# Fitting a helical minibinder to a tRNA-splicing endonuclease

The starting design is an 81-residue minibinder with three helices, and it has no reliably predicted position on its target, the tRNA-splicing endonuclease (endA) of Methanosarcina mazei. Every structure here is computed, and each binding outcome is judged from those models rather than measured.

Target sequence: MNLLKTQLKGDRVLAGKEAVAELYKTGYFGRPKDDGLELSLVEAAYLQSRGKLDIELEGKLLGFRAFFEQASLRQQNFELKYIVYKDLKERGYYVQPSAADFRVYPRGSHPGKSAAKIFVHVLSERQPLSVKLLQESVASAENVHKQFILAVVDEESDLTFYEIKSASPKGEMPEPFPAVKADATFLEDRVIAWDAEASGALYSRGFYGKMLDPERLQLSLVESLYLFSRGVIVVRDRKGKIFSFDEFVEKASEIEGSFLRKYSAYKALRDSGHVVKTGFKFGTHFRVYRKVESIEKIPHSEYLVNVIPEDYEFRLPVMSGAVRLANSVRKRMLFAVEKGEEVEYLDIGRVKM

Starting binder: SPEVQEEIQKLLKEIQDLAKRAQEMGDPRAARLVQYLARWIKELLERLLETGDELLLELAKQMIKRLEQRVKQLEQQAEEG

Folding the sequences together gives this model.
Amino acid sequence: MNLLKTQLKGDRVLAGKEAVAELYKTGYFGRPKDDGLELSLVEAAYLQSRGKLDIELEGKLLGFRAFFEQASLRQQNFELKYIVYKDLKERGYYVQPSAADFRVYPRGSHPGKSAAKIFVHVLSERQPLSVKLLQESVASAENVHKQFILAVVDEESDLTFYEIKSASPKGEMPEPFPAVKADATFLEDRVIAWDAEASGALYSRGFYGKMLDPERLQLSLVESLYLFSRGVIVVRDRKGKIFSFDEFVEKASEIEGSFLRKYSAYKALRDSGHVVKTGFKFGTHFRVYRKVESIEKIPHSEYLVNVIPEDYEFRLPVMSGAVRLANSVRKRMLFAVEKGEEVEYLDIGRVKM
Amino acid sequence: SPEVQEEIQKLLKEIQDLAKRAQEMGDPRAARLVQYLARWIKELLERLLETGDELLLELAKQMIKRLEQRVKQLEQQAEEG
């Protein structure tokens, strides 16, 4: 019994009309054309590996190695795309190769039943990932109500899948404190609020800072600037001179790298009703609570947050480490992207396909 | 109060003008600093409208004055560089 004969042309593999019935109608491989079936290079390699077709180039039959080498020359990242395609097919998915890597149907669905619901983008762990490109890709998928998945191929060809979504986290904390102008002093690398009543209220109801003793409150620099900007505290130097806002920012920026960027995310999260604390113990900028009712019953924080500029490029091993750590402590990992005066969030989590 | 609301609108226009001057300097760090200061003052004025606390108005005026001095300083530095 002869295998289907096909021709490698450009970045496609062309098969005759008989392939439509044998490959397309049985498995939804390729794209039907007037004179036959057009296969992508990954589909052709997969089908050749399964003994379903032969591939010729200029009259010469290509074995799997020869075809694979030709495909590698003709398509960027062909090897990575083949690894991901083969894995998804072996898991039982219907997969349509496209210019944006893969469109994938959920389990129990196929092209004849519904639209593809999943977009998969393929990267090596060694490749940088632009945050701007990622945001555009996620937005494009979400605009048509599709899930966006990043498939990362490591050096041993093992796969890790990440779901990436835009997020709009909203908390449930009540309105902020009134502008009481409580006295505070900038000392070394933090701020101390001196008034016992204000400090107690900020700690026990606002969940700001940490009590130094029963009467005095230690505040971080982002906490201090937030409270100062709302008139809740007045910050003085050691000689009693009141800081201006720009003097505070200047001093804080000498102490803490990327202070204004971190503050923008801190402010955005607090303004949207969250409790925000340092994420230092988790290697992140912040840990974030949707709601805290009392200091005696502090729930687990819901998010870990890192703040990044809009021109950021992920190093995938670093991204993977952050996502894995958040998962190990049962939290979601958010990346707060500073875009001018606004902050946009990416929720990145590992998923099983 | 109508008089306080009119004063707030005047202050908001002053902040907008200062932010425009900072962007025209072509220094991204200076423009960003002025944007944060301007946003902070706008929020302080919104708290004034909510609470009626006239001390917030005086604080906002002090901050706008210092913001203007800072913008002038940054403009002078940009002209030297």
């Amino acid at each position: 019994m002869n295998l289907l004969k096909t021709q490698l042309k450009g970045d496609r593999v062309l098969a005759g009309k008989e392939a439509v019935a044998e490959l397309y109608k049985t498995g939804y491989f390729g794209r039907p054309k007037d004179d036959g079936l057009e296969l992508s290079l990954v589909e052709a390699a997969y089908l050749q590996s399964r003994g379903k077709l032969d591939i010729e180039l200029e009259g010469k039959l290509l074995g799997f190695r020869a075809f694979f080498e030709q495909a590698s020359l003709r398509q960027q990242n062909f090897e990575l795309k083949y690894i991901v395609y083969k894995d998804l097919k072996e898991r039982g998915y219907y997969v349509q190769p496209s210019a944006a890597d893969f469109r994938v149907y959920p389990r129990g669905s196929h092209p004849g039943k519904s639209a593809a619901k999943i977009f998969v983008h393929v990267l090596s762990e060694r490749q940088p990932l632009s945050v701007k490109l990622l945001q555009e890709s996620v937005a494009s998928a979400e605009n048509v109500h599709k899930q966006f998945i990043l498939a990362v191929v490591d050096e041993e060809s093992d796969l890790t899948f990440y779901e990436i979504k835009s997020a709009s986290p909203k908390g449930e904390m009540p309105e902020p404190f009134p502008a009481v102008k409580a006295d505070a002093t900038f000392l070394e690398d933090r701020v101390i609020a001196w008034d016992a009543e204000a400090s107690g209220a900020l700690y026990s109801r606002g969940f700001y800072g940490k009590m130094l003793d029963p009467e005095r409150l230690q505040l971080s620099l982002v906490e201090s600037l937030y409270l100062f900007s709302r008139g809740v505290i007045v910050v003085r130097d050691r000689k009693g001179k009141i800081f201006s806002f720009d003097e505070f920012v200047e001093k804080a920026s000498e102490i803490e790298g990327s202070f204004l960027r971190k503050y923008s995310a801190y402010k955005a999260l607090r303004d949207s009703g969250h409790v925000v604390k340092t994420g230092f113990k988790f290697g992140t900028h912040f840990r974030v609570y949707r709601k805290v009712e009392s200091i005696e019953k502090i729930p687990h924080s819901e998010y870990l947050v890192n703040v990044i500029p809009e021109d950021y490029e992920f190093r995938l091993p670093v991204m993977s480490g952050a996502v894995r750590l958040a998962n190990s402590v049962r939290k979601r990992m958010l990346f707060a992207v500073e875009k001018g005066e606004e902050v946009e969030y990416l929720d990145i989590g590992r998923v099983k396909m | 109060s109508p008089e306080v609301q009119e004063e707030i609108q005047k202050l908001l226009k002053e902040i907008q003008d200062l932010a425009k001057r900072a962007q025209e300097m072509g220094d991204p760090r200076a423009a960003r600093l002025v944007q944060y200061l301007a946003r902070w003052i706008k929020e302080l004025l919104e708290r004034l409208l909510e609470t009626g606390d006239e001390l917030l108005l005086e604080l906002a005026k002090q901050m706008i004055k210092r913001l203007e001095q800072r913008v002038k300083q940054l403009e002078q530095q940009a002209e030297e560089g």

Each variant is made from the template, meaning the best design so far, which at first is the starting design. Mutations are always in the binder, and residues numbered 100 or higher belong to the target.

## Along binder helix 2

Q: Is E43Y with R47F an upgrade?

A: No, it is predicted to be a sidegrade, as poor as the template. Two charged side chains on helix 2 become aromatic. Rings can bury a broad surface, but the binder still finds no dependable position, so there are no contacts to interpret. Neither mutation is kept.

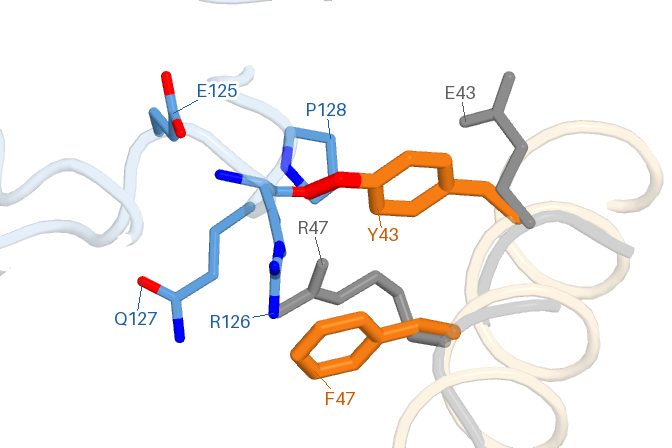
E43Y and R47F near target E125, R126, Q127 and P128, with the old binder overlaid on the new pose, old side chains in gray, new ones in orange and target residues in blue. In every panel, a dashed line is a polar contact in that particular model; the description keeps to bonds found in a majority of the models.

Q: Should I prioritize E43F, R47M and E50R when choosing which binders to make?

A: There is no particular reason to, since predicted binding stays just as poor. Positions 43 and 47 become hydrophobic and the charge at 50 is reversed, yet the binder's placement remains uncertain. The template stays.

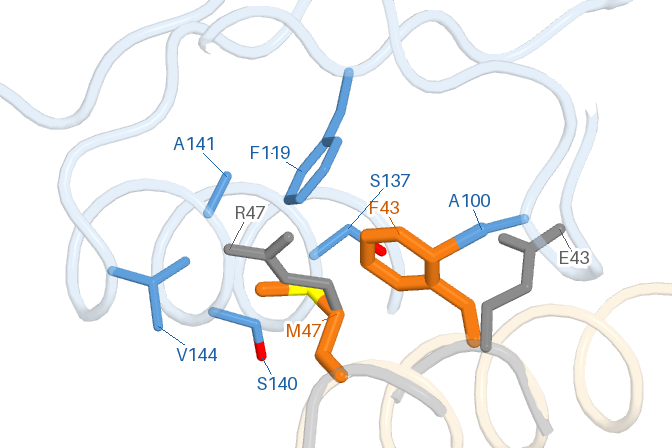
R47M and E43F near target F119, S137, A141 and V144, with the old binder overlaid on the new pose.

Q: Is binding preserved, improved or reduced following Y36W, W40M and E43Y?

A: It is predicted to stay at the same poor level. This variant enlarges the ring at 36, puts a flexible chain at 40 and replaces the acid at 43 with a ring. Redistributing bulk along helix 2 in this way yields no trustworthy complex, and the mutations are dropped.

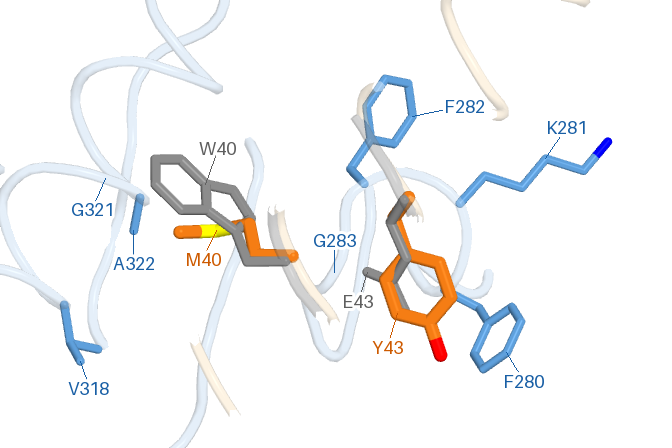
W40M and E43Y near target F280, K281, F282 and V318, with the old binder overlaid on the new pose.

Q: After R47K and E50Y, does binding go down?

A: No, predicted binding stays level and poor. Lysine keeps the positive charge at 47, while tyrosine removes a negative charge near the end of helix 2. The binder still has no settled site, so the starting design remains the template.

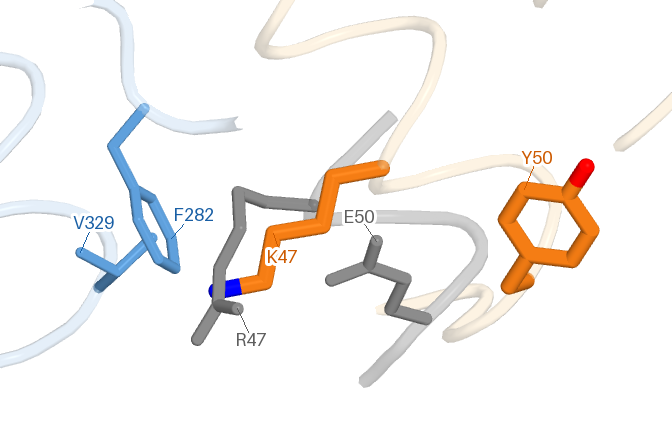
R47K and E50Y near target F282 and V329, with the old binder overlaid on the new pose.

## The face shared by helices 2 and 3

Q: Is the combination of Y36F, W40A, E43L, L44F and M63F an upgrade?

A: Yes, a predicted upgrade, and it becomes the template. Where no contacts could be trusted before, the binder now rests against a largely helical patch of the target. On helix 2, F36 lies against target L225, L260 and Y263, and A40 meets target F245. F44 touches target G231 and F245, and its backbone forms a hydrogen bond with that of S229. L43 only grazes target S229 and K267. From helix 3, F63 contacts target F228, S244 and F245.

Binder positions 40, 44 and 63 thus converge on one target ring, F245. Removing the bulky tryptophan may make room for that ring while the phenylalanines enclose it, although this variant cannot separate the five mutations.

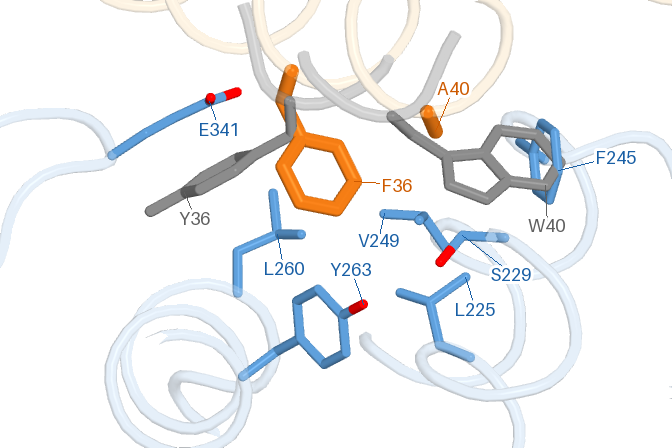
Y36F and W40A with target L225, F245, V249, L260 and Y263.

Q: Should I prioritize a variant carrying A40G, F44L and F63W?

A: No, deprioritize it, because predicted binding falls and the binder loses its defined position. All three mutated residues touch target F245 in the template. Glycine removes a methyl group and tends to loosen helices, leucine gives up an aromatic face, and tryptophan needs more room. Any of these could disrupt the cluster, and none is kept.

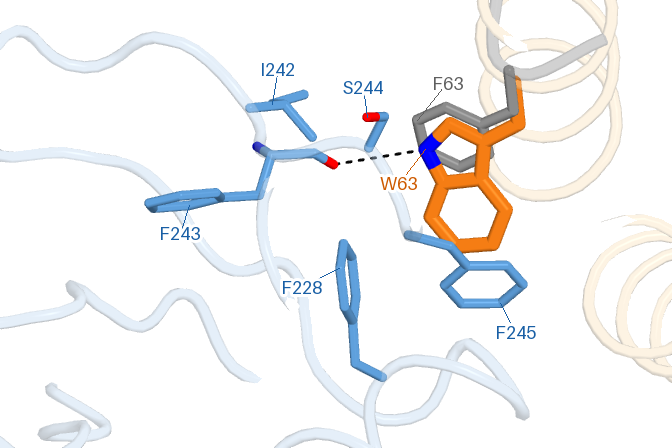
F63W with target F228, I242, F243, S244 and F245.

Q: Is binding preserved, improved or reduced following F63V alone?

A: Reduced, according to the prediction. In the template, F63 reaches from helix 3 to target F228, S244 and F245. With valine there, the binder can no longer be placed reliably. This short, branched side chain probably cannot cover the same surface, and it also suits a helix less well. F63 stays.

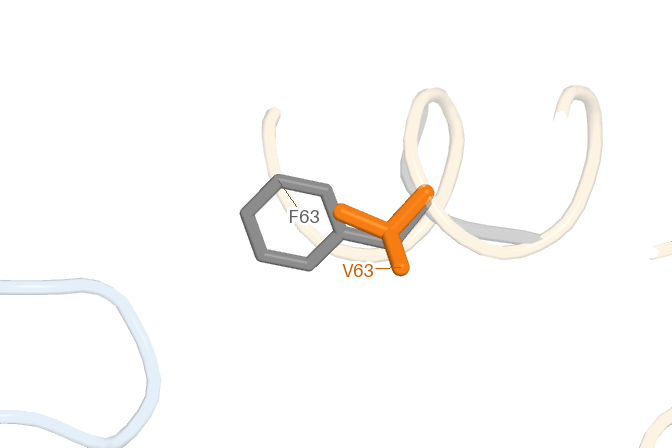
F63V with the old binder overlaid on the new pose and no target residue near enough to draw.

Q: After L43E, does binding go down?

A: No, predicted binding goes up by a large margin, and this variant becomes the template. Leucine only brushes target S229 and K267, whereas glutamate forms salt bridges with R230 and K267. Nearby, binder R39 gains a hydrogen bond to the backbone of target E341. These gains apparently outweigh two close approaches of like charges, binder E43 to target D271 and binder R39 to target K267.

This mutation restores the starting residue. Glutamate at 43 seems to pay off only once the surrounding face holds it beside the target's positive charges.

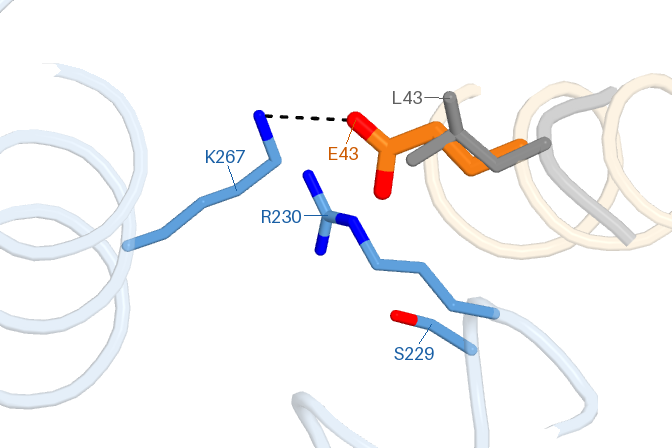
L43E with target S229, R230 and K267.

Q: Is the set M25L, A40I, E50Y and L67M an upgrade?

A: Yes, a large predicted upgrade, and all four mutations enter the template. I40 keeps alanine's contact with target F245 and also reaches L225, suggesting that a medium-sized hydrophobic side chain fills space that alanine leaves open. Positions 25 in a loop, 50 on helix 2 and 67 on helix 3 make no persistent target contact before or after.

Elsewhere, binder D53 and L56 settle against target K181, and binder R66 gains a hydrogen bond to target S244. R39 is no longer close to the like charge of target K267, while F44 loses its backbone bond to S229 and its contact with G231. A40I offers the most direct explanation, but the other mutations may contribute by adjusting the binder's fold.

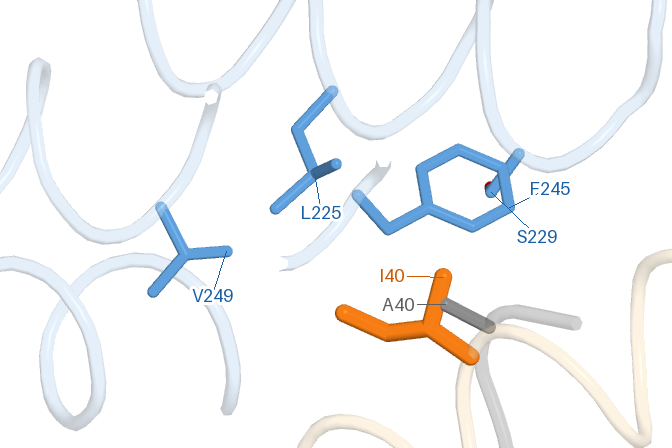
A40I with target L225, S229, F245 and V249.

## The rim of the interface and beyond

Q: Should I prioritize V34I?

A: There is no particular reason to, as predicted binding is about unchanged. Neither side chain at this helix 2 position holds a contact with the target. Elsewhere, binder E43 gains packing against target R230, F44 regains its backbone bond to S229, and R47 pairs with E175, while the salt bridge from binder R70 to target D246 disappears. These shifts may offset one another or simply matter little. The template keeps V34.

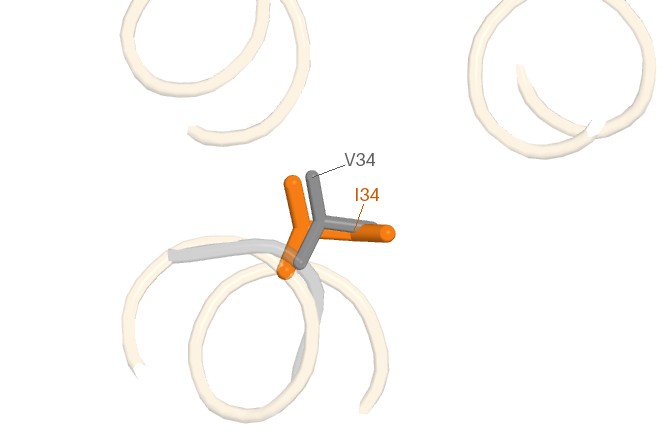
V34I, with no target residue near enough to draw.

Q: Is binding preserved, improved or reduced following R47W?

A: Preserved, in the prediction. On helix 2, R47 lies against target R230 despite their shared positive charge. Tryptophan keeps that contact without the repulsion and also reaches target P178, while F44 recovers its backbone bond to S229 and its contact with G231. However, binder D53 and L56 lose their packing against target K181, and binder R66 approaches the positive K241. The local gain may be cancelled by these changes, and R47 stays.

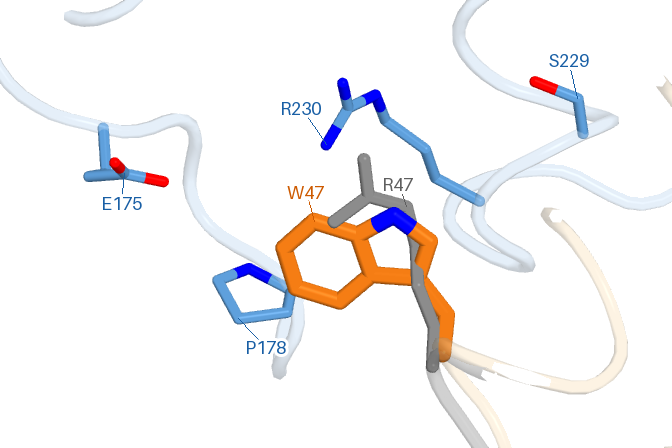
R47W with target E175, P178, S229 and R230.

Q: After Q5E, does binding go down?

A: No, it is expected to stay level. Position 5 is on helix 1 and has no lasting target contact as either glutamine or glutamate, so the added charge has no evident partner. Binder E43 is no longer close to target D271, with no clear benefit. The mutation is not kept.

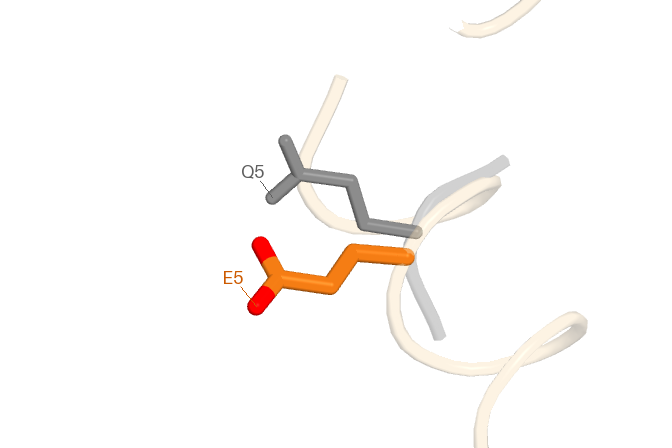
Q5E, with no target residue near enough to draw.

Q: Is R39M an upgrade?

A: No, more of a predicted sidegrade. Arginine on helix 2 rests against target E341, whereas methionine lies against K267. Binder E43 loses its salt bridge to K267, but also moves clear of D271 and gains packing against R230. Binder F44 and R47 form hydrogen bonds to the target backbone at S229 and R230, respectively. The exchange appears roughly even, and the template stays.

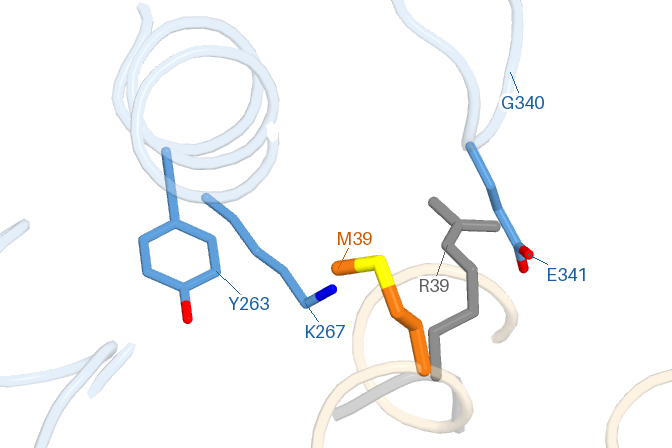
R39M with target Y263, K267, G340 and E341.

Q: Should I prioritize Q35R together with R39M?

A: Not especially, since modelled binding is about the same. Q35 on helix 2 has no stable target contact, and arginine there only skims G340 and E341, probably too lightly to help. M39 again trades target E341 for K267, with the same changes at E43 and F44 as for R39M alone. Binder R66 gains packing against target D246, and binder R32 is no longer near the like charge of target R261. Neither mutation is carried forward.

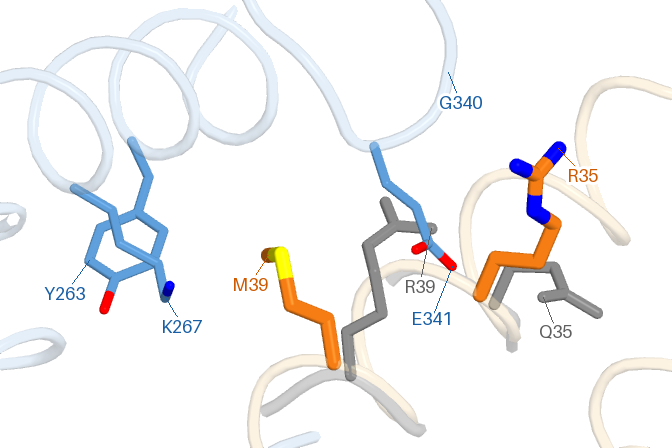
R39M and Q35R with target Y263, K267, G340 and E341.

## The whole interface

The best design is the template completed by M25L, A40I, E50Y and L67M. Relative to the start, it carries M25L, Y36F, W40I, L44F, E50Y, M63F and L67M. It has a confidently modelled interface and is predicted to bind far better.

Final binder: SPEVQEEIQKLLKEIQDLAKRAQELGDPRAARLVQFLARIIKEFLERLLYTGDELLLELAKQFIKRMEQRVKQLEQQAEEG

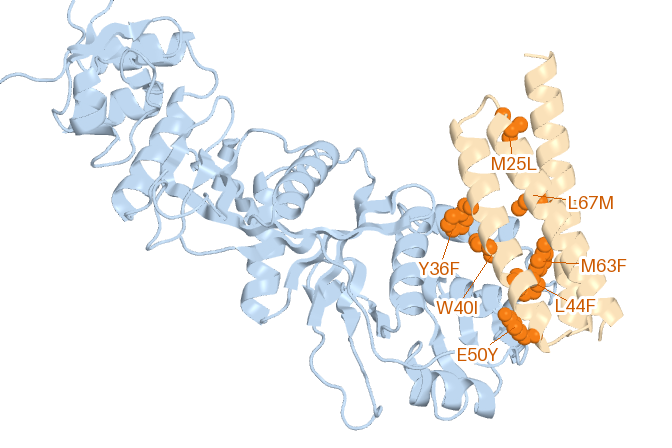
The final complex, with the target in pale blue, the binder in pale orange and side chains that differ from the start as orange spheres.

The predictions favor a hydrophobic face built around target F245, which binder L37, I40, I41, F44 and F63 all touch. F36 extends that face over target L225, V249, L260 and Y263. The preferred pattern is phenylalanine at 36, 44 and 63 with a medium-sized aliphatic side chain at 40, although only position 63 among these is tested alone.

Around this core, the predictions favor complementary charges, most clearly glutamate at 43 facing target R230 and K267. The final model also pairs binder R32 with target E338, D53 with K181, R66 with D246 and E247, and R70 with D246.

They argue against valine at 63, leucine at 43, and the combination of glycine at 40, leucine at 44 and tryptophan at 63. The mutations tried at 5, 34, 35, 39 and 47 bring no clear predicted gain, so the priority is a close fit around target F245 with an acidic side chain at binder position 43.